A glutamate at the head of a proline-rich loop marked the site on the target, a STAS/SEC14 domain-containing protein from Arthrobacter (possibly one domain of it). The binder was an antibody Fv, with its heavy (HC) and light (LC) chains each numbered sequentially. All structures and binding effects were computed, and none was measured.

Target: MDGQPQVTDVEAFTAGMRGSILWVKWSSSATVSEDMAVALIERADQICPNLCPPMLVELNGMVSLARGALHYFATGLNIAALALVGPSAVDRTLSQYFRQVHEPPFPTRHFEDHDEARAWLTNHPHSA

Starting Fv: VH: EVQLVESGAEVKKPGASVKVSCKASGYTFDDYNMHWVRQAPGQRLEWMGWIQPDEGGTKYSQKFQDRVTITRDTSASTAYMELSSLRSEDTAIYYCARYYSEATLSQPLRPSPALGYWGQGTLVTVSS VL: QSALTQPASVSGSPGQSITISCTGTSSDIGLYDFVSWFQQHPGKAPKLMLYDVSKRPSGVSSRFSGSKSGNTASLTISGLQAEDEADYYCSSYAINPPTVFGGGTKLTVL

Here is the predicted structure of the unmutated complex.
Amino acid sequence: MDGQPQVTDVEAFTAGMRGSILWVKWSSSATVSEDMAVALIERADQICPNLCPPMLVELNGMVSLARGALHYFATGLNIAALALVGPSAVDRTLSQYFRQVHEPPFPTRHFEDHDEARAWLTNHPHSA
Amino acid sequence: EVQLVESGAEVKKPGASVKVSCKASGYTFDDYNMHWVRQAPGQRLEWMGWIQPDEGGTKYSQKFQDRVTITRDTSASTAYMELSSLRSEDTAIYYCARYYSEATLSQPLRPSPALGYWGQGTLVTVSS
Amino acid sequence: QSALTQPASVSGSPGQSITISCTGTSSDIGLYDFVSWFQQHPGKAPKLMLYDVSKRPSGVSSRFSGSKSGNTASLTISGLQAEDEADYYCSSYAINPPTVFGGGTKLTVL
């Protein structure tokens, strides 16, 4: 490891805090399996123990998701809100499918632009 | 505080339609699905459908899908449920509801897929 | 629409504890930890008493507790009081439909 994020050299995603936002970026080559979903959820809990941060995820254009992985995200992520960032039609379609079929309990929106995503997330305080 | 206020009771004849409104306050209306649930006298709670207020996407119970239409007016923070071709067995109290979320200074619990906020209910009576 | 099974009624005396069961399948209660319990007094909307199996919303008495084992969730009310007399419903998160309800249990406090 060259000092990069802590996922065990699988290179599926990076994750870390940027300010108050848990920021995740999927690899452009990633196929998100159930194992990768569990790994992300566990990593989020390691980064943010006892916290419920807003999360921003960069969908790097060609992310493919196993059906079971989406369900793990909807039921396993301890987050206040989710912004999905990606410019492609595939990114939008995956985001729409997730919201419609798995119905995550936290607010979820798709964006093409990182700055719009961050702005939306800052309207979701960690406490009332 | 989250509040859901429904329109008043309705008396309808068989074959008519009814449209119940649910005005939300105390949260960002666009961020949470609005659910509709009914309860006929002496019967269990029945889920009818939901709407995603931001995009207007809907999901309907198979039982009601041919007769129910759920809409919203985001500028008024109001959801609507319209049930057509009414029959006497549609006599029930109709509720709007939203998933529970709780935020504290010690950090919020994640939003839960549990209907924690309910309108006061709208009695719809269908009589010949 | 699938349904969760509850006893039709339970009763107890003031000060006693009672337990209401809610049985589903491996596809709902057995799979997820998203069981909710509602209290409903006559003429009122349901009130959320427990969510995520055992968590209490703000303002709900610690006399209300929840658990699950396999496909069965349980609501326990300790130190029964007259105002606990109501109908109690369980629900579980599912995909389609997203919420599945039990048939309800009438609690009588004698």

Initially, HC W50 and K59 engaged that glutamate, target E103, while CDR-H3 lay against target P105 and F106. CDR-L1 met target H71 and T75, and acidic HC residues paired with target R99 and R109. Each mutant was compared with the parent, the best design up to that point.

HC P108K+R110I with LC A94V+P98S left the Fv a far weaker predicted binder. In the parent, HC P108 rested on target H126, HC R110 hydrogen-bonded to the backbone of target T75 and L77, and LC P98 lay against target E103, which LC A94 only grazed. The mutant could not be placed reliably, and no single change could be blamed.

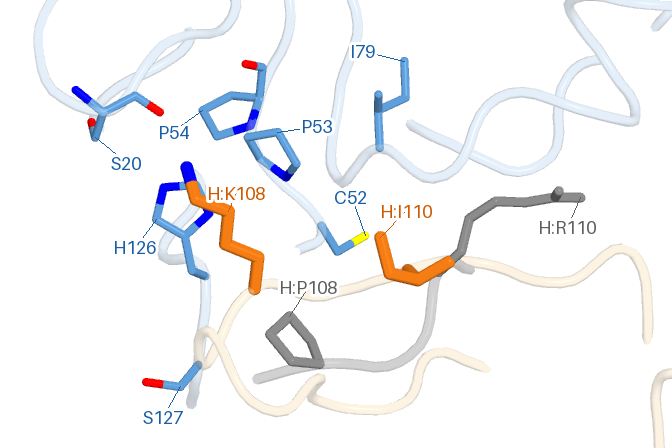
HC R110I+P108K superposed on the parent's pose near target C52, I79 and H126, with old side chains gray, new ones orange and target residues blue. Only one of the repeated predictions is pictured each time, with dashes for its possible hydrogen bonds; only those that persist from model to model count as bonds in the text.

Adding HC R110Y alone was expected to make binding much weaker. No dependable pose emerged. The arginine had lain along target N78 and reached neighboring backbone groups, which a rigid, uncharged ring probably could not do.

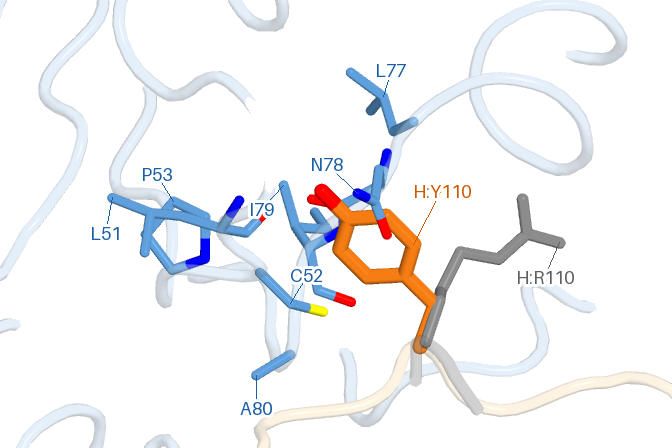
HC R110Y superposed on the parent's pose near target L77, N78 and I79.

The HC Y32L+D54P+P111A, LC Y32F mutant was predicted to bind far worse, and its position on the target was uncertain. HC Y32 had touched target P107, HC D54 had paired with target R99 and R109, HC P111 had covered target A80, P105 and F106, and LC Y32 had met target H71 and T75. Lost charge or lost packing could each have contributed.

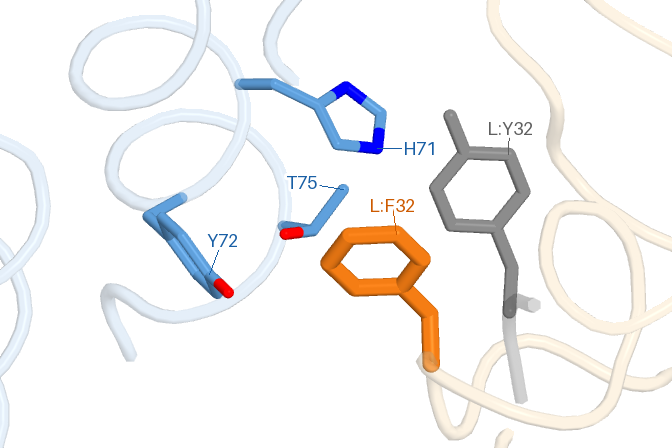
LC Y32F beside target H71, Y72 and T75.

HC A103S+L109Q yielded a stronger predicted binder, which became the parent. Both CDR-H3 positions stayed peripheral, with HC S103 still brushing target S127 and A128, and HC Q109 grazing target A80 as well as C52. HC R110 gained packing against target I79 but lost its hydrogen bond to T75. Polar side chains may have suited these edge positions, although the contacts did not clearly explain the gain.

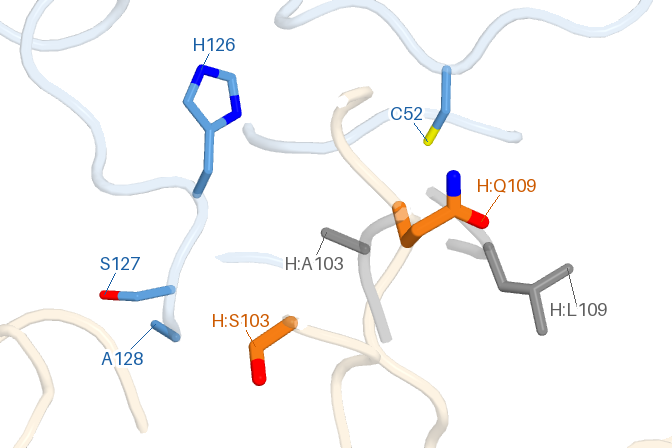
HC A103S+L109Q near target C52, H126, S127 and A128.

Adding HC Y27H+D31S+T58N and LC Y93K was expected to tighten binding, and all were carried forward. HC S31 kept the contacts with target P107 and H124 but gave up the salt bridge to R109. HC N58 only skimmed target Q100, and position 27 remained without lasting contact. LC K93 shed the tyrosine's packing on target H71 and T75 and moved its hydrogen bond from the backbone of H102 to that of E103, while LC L31 settled against target H71. A lysine plausibly suited the backbone carbonyls of this loop, but no change was tested alone.

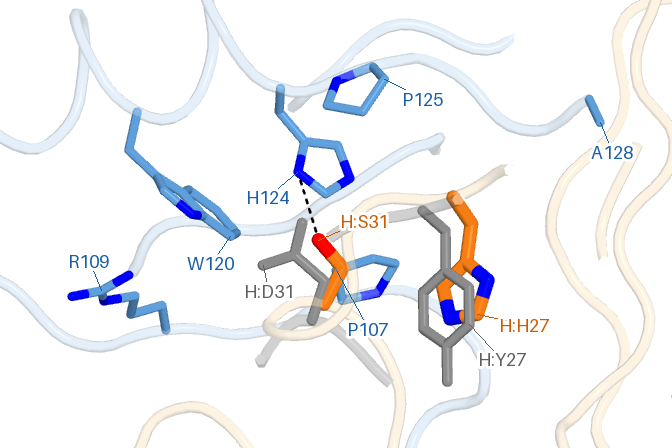
HC D31S+Y27H with target P107, R109, W120 and H124.

The HC N33L+R110H+P113N, LC Y32S mutant was predicted to bind much less well and had no trustworthy pose. In the parent, HC R110 lay on target N78, HC P113 on target P105 and LC Y32 on target H71 and T75, while HC N33 skirted target R99. Removing the arginine may have sufficed, though smaller or more polar replacements at the other packing positions could also have hurt.

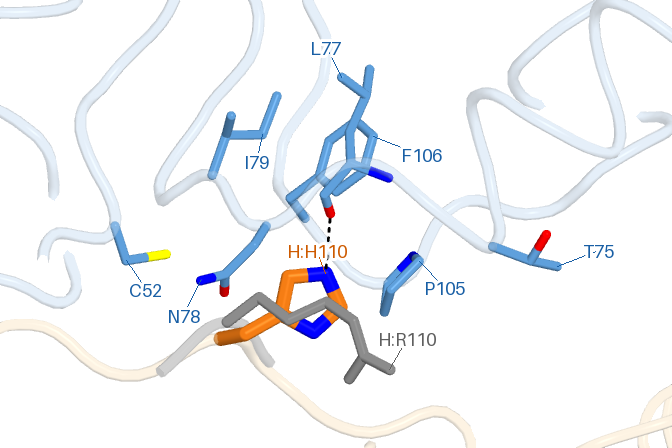
HC R110H near target T75, L77, N78 and P105.

HC N58I left an about equally good predicted binder and was not retained. A light touch on target Q100 became a hydrogen bond through the binder's backbone, while HC Q52 lost its bond to target Q96. These effects may have offset each other.

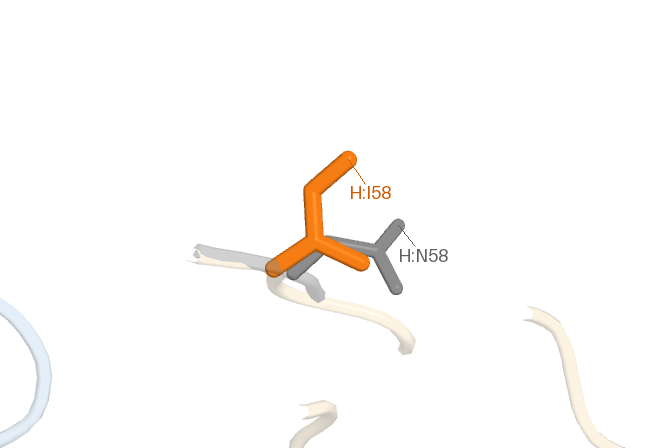
HC N58I, with no target residue near enough to be drawn.

Adding HC E102H was expected to make little difference, and the parent was kept. Neither side chain held a persistent contact with the target, consistent with indifference to the lost charge at this CDR-H3 position.

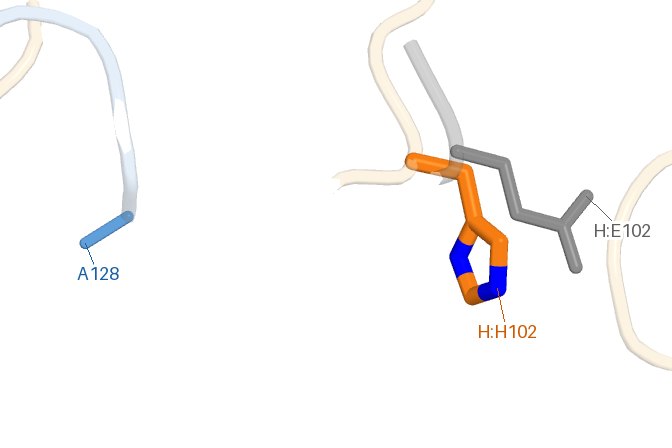
HC E102H near target A128.

The HC Y32F+S103Y+R110Q, LC Y32R mutant bound far worse in the prediction. HC F32 still met target P107, HC Y103 made no stable contact, and HC Q110 traded packing on target N78 for a hydrogen bond to the L77 backbone. LC R32 lost the tyrosine's packing on target H71 and T75, and LC L31 also left H71. HC K59 released target Q100 and E103. New hydrogen bonds from HC N33, H35 and Y99 to target E103 apparently could not compensate.

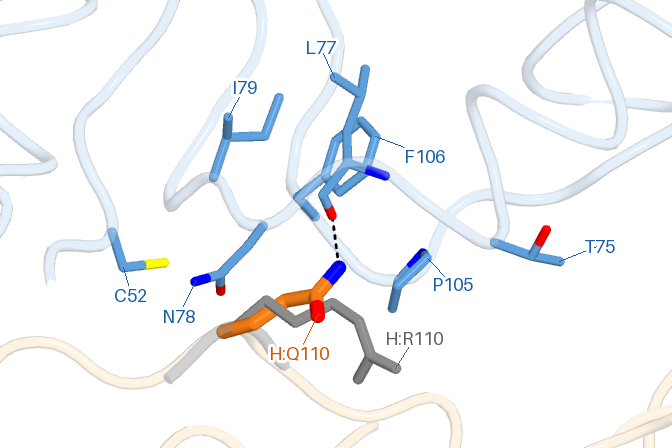
HC R110Q near target L77, N78 and I79.

HC S31D with LC K93Y+P97K+T99F left a much weaker predicted binder. HC D31 recovered the salt bridge to target R109 but lacked the hydrogen bond to H124, and LC Y93 bonded to target E103 without the lysine's backbone link. LC positions 97 and 99 made no lasting contact before or after, yet LC P98 lost target E103 and LC L31 lost target H71. Replacing a proline may have reshaped CDR-L3, so the two reversions could not be judged separately.

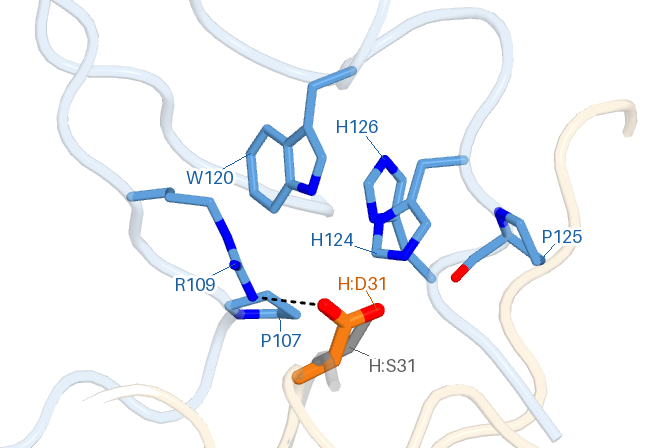
HC S31D with target P107, R109 and H124.

Adding HC K59R+Q109V was expected to weaken binding. HC K59 had bonded to the target Q100 backbone and paired with E103, whereas the arginine merely brushed Q100 and V101. HC position 109 grazed target C52 either way. The bulkier guanidinium was the likelier cause, although it was not isolated.

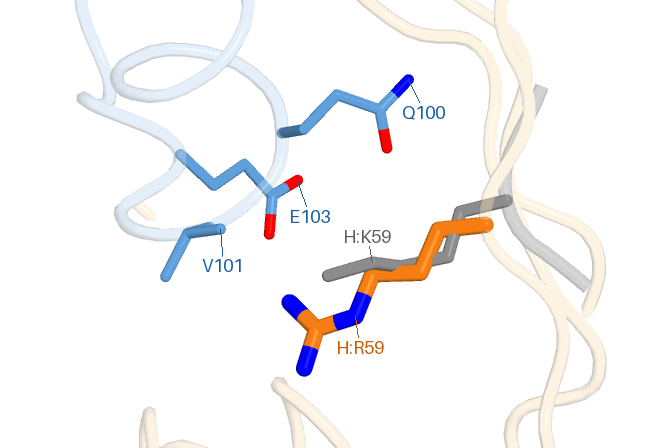
HC K59R beside target Q100, V101 and E103.

The HC N58L mutant was predicted to bind about as well as the parent, which was kept. As with isoleucine, a backbone hydrogen bond to target Q100 appeared and the bond from HC Q52 to target Q96 vanished. The side chain here seemed to matter little.

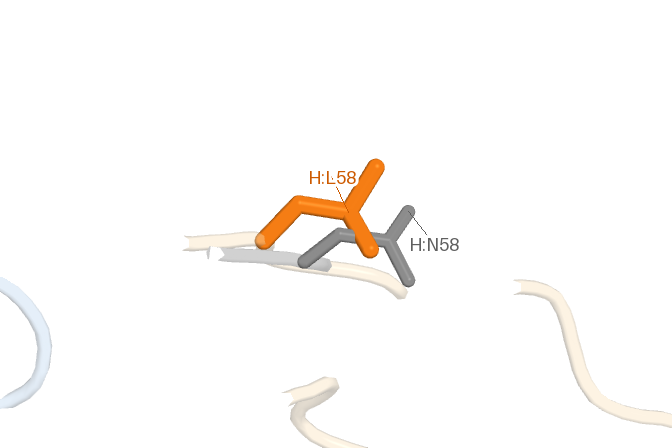
HC N58L, with no target residue within drawing range.

HC Y99F produced a stronger predicted binder and became the parent. The ring kept target P105 and now also lay against E103, which gained hydrogen bonds from HC N33 and H35 while losing the HC K59 salt bridge and the LC P98 contact. HC R110 also reached target P105. Removing the hydroxyl probably let the glutamate sit more snugly between the ring and its polar partners.

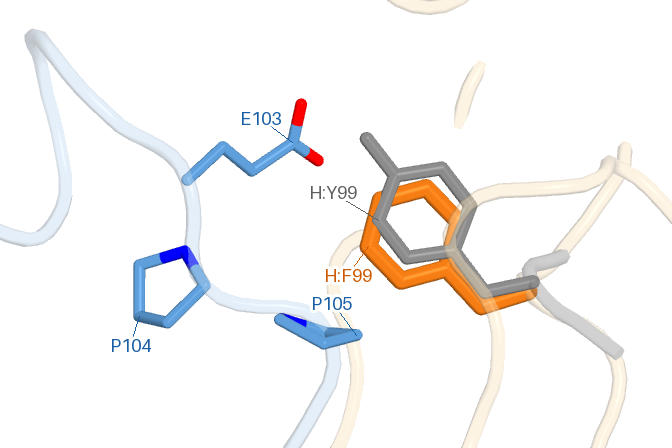
HC Y99F against target E103, P104 and P105.

Adding HC D30Y+Y32L was expected to loosen binding. HC position 30 stayed out of regular contact, and HC L32 still touched target P107. An aromatic face may fit that proline better than leucine does, but the contacts did not settle the cause.

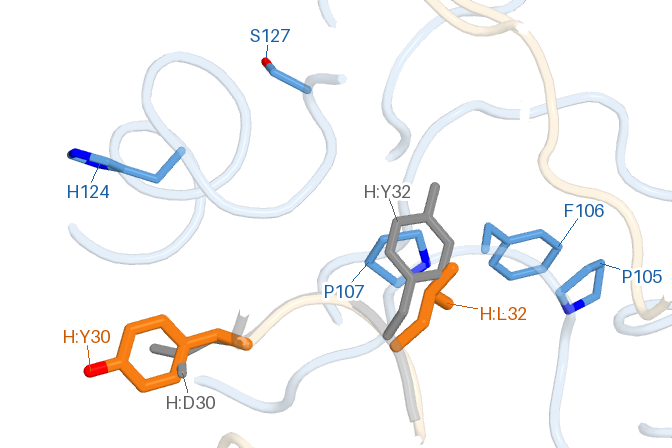
HC Y32L+D30Y near target P105, F106, P107 and H124.

The HC S112R mutant was predicted to bind less well. Like the serine, the arginine only glanced off target P105. However, HC R110 left P105 for packing on target C52 and a hydrogen bond to N78, and HC Q109 reached target H126. The larger, charged residue may have shifted CDR-H3 into a less favorable arrangement.

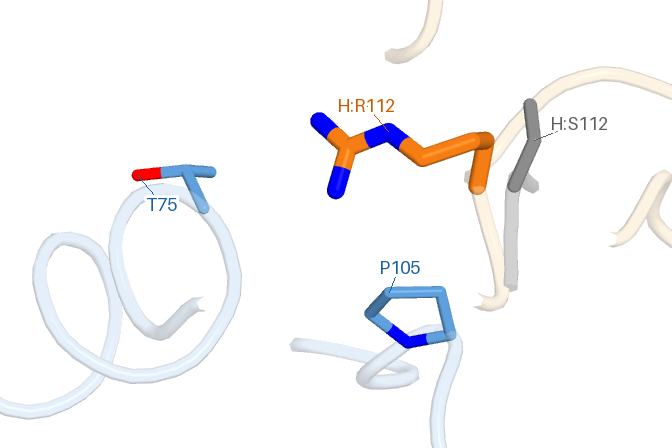
HC S112R near target T75 and P105.

The best design thus carried HC Y27H+D31S+T58N+Y99F+A103S+L109Q and LC Y93K. It was predicted to bind far better than the starting Fv, through a confidently modelled interface.

Final Fv: VH: EVQLVESGAEVKKPGASVKVSCKASGHTFDSYNMHWVRQAPGQRLEWMGWIQPDEGGNKYSQKFQDRVTITRDTSASTAYMELSSLRSEDTAIYYCARFYSESTLSQPQRPSPALGYWGQGTLVTVSS VL: QSALTQPASVSGSPGQSITISCTGTSSDIGLYDFVSWFQQHPGKAPKLMLYDVSKRPSGVSSRFSGSKSGNTASLTISGLQAEDEADYYCSSKAINPPTVFGGGTKLTVL

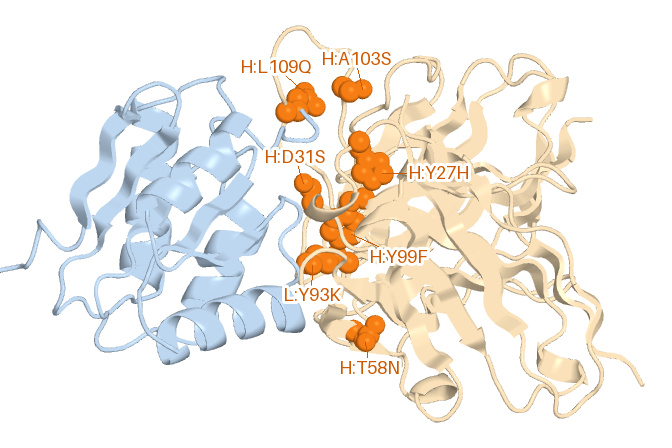
The final complex, with the target pale blue, the binder pale orange and side chains that differ from the start as orange spheres.

Overall, the predictions favored an interface centered on target E103 and P105. The glutamate was best served by hydrogen-bond donors at HC N33, H35 and W50, with phenylalanine preferred to tyrosine at HC 99. The proline-rich loop took ring-shaped partners, HC F99, P111 and P113 on target P105 and HC Y32 on target P107. Lysines at HC 59 and LC 93 reached target backbone from Q100 to E103, HC D54 paired with target R99, and LC L31, Y32 and F34 covered target H71 and T75, although none of these was tested alone. The long, basic HC R110 beside target N78 appeared especially important, since every mutant lacking it fared far worse, including one with no other change. HC 58 and 102 tolerated the substitutions tried, and a salt bridge to target R109 was dispensable. The predictions argued against replacing HC R110, putting arginine at HC 112 and, less certainly, altering HC K59 or either Y32.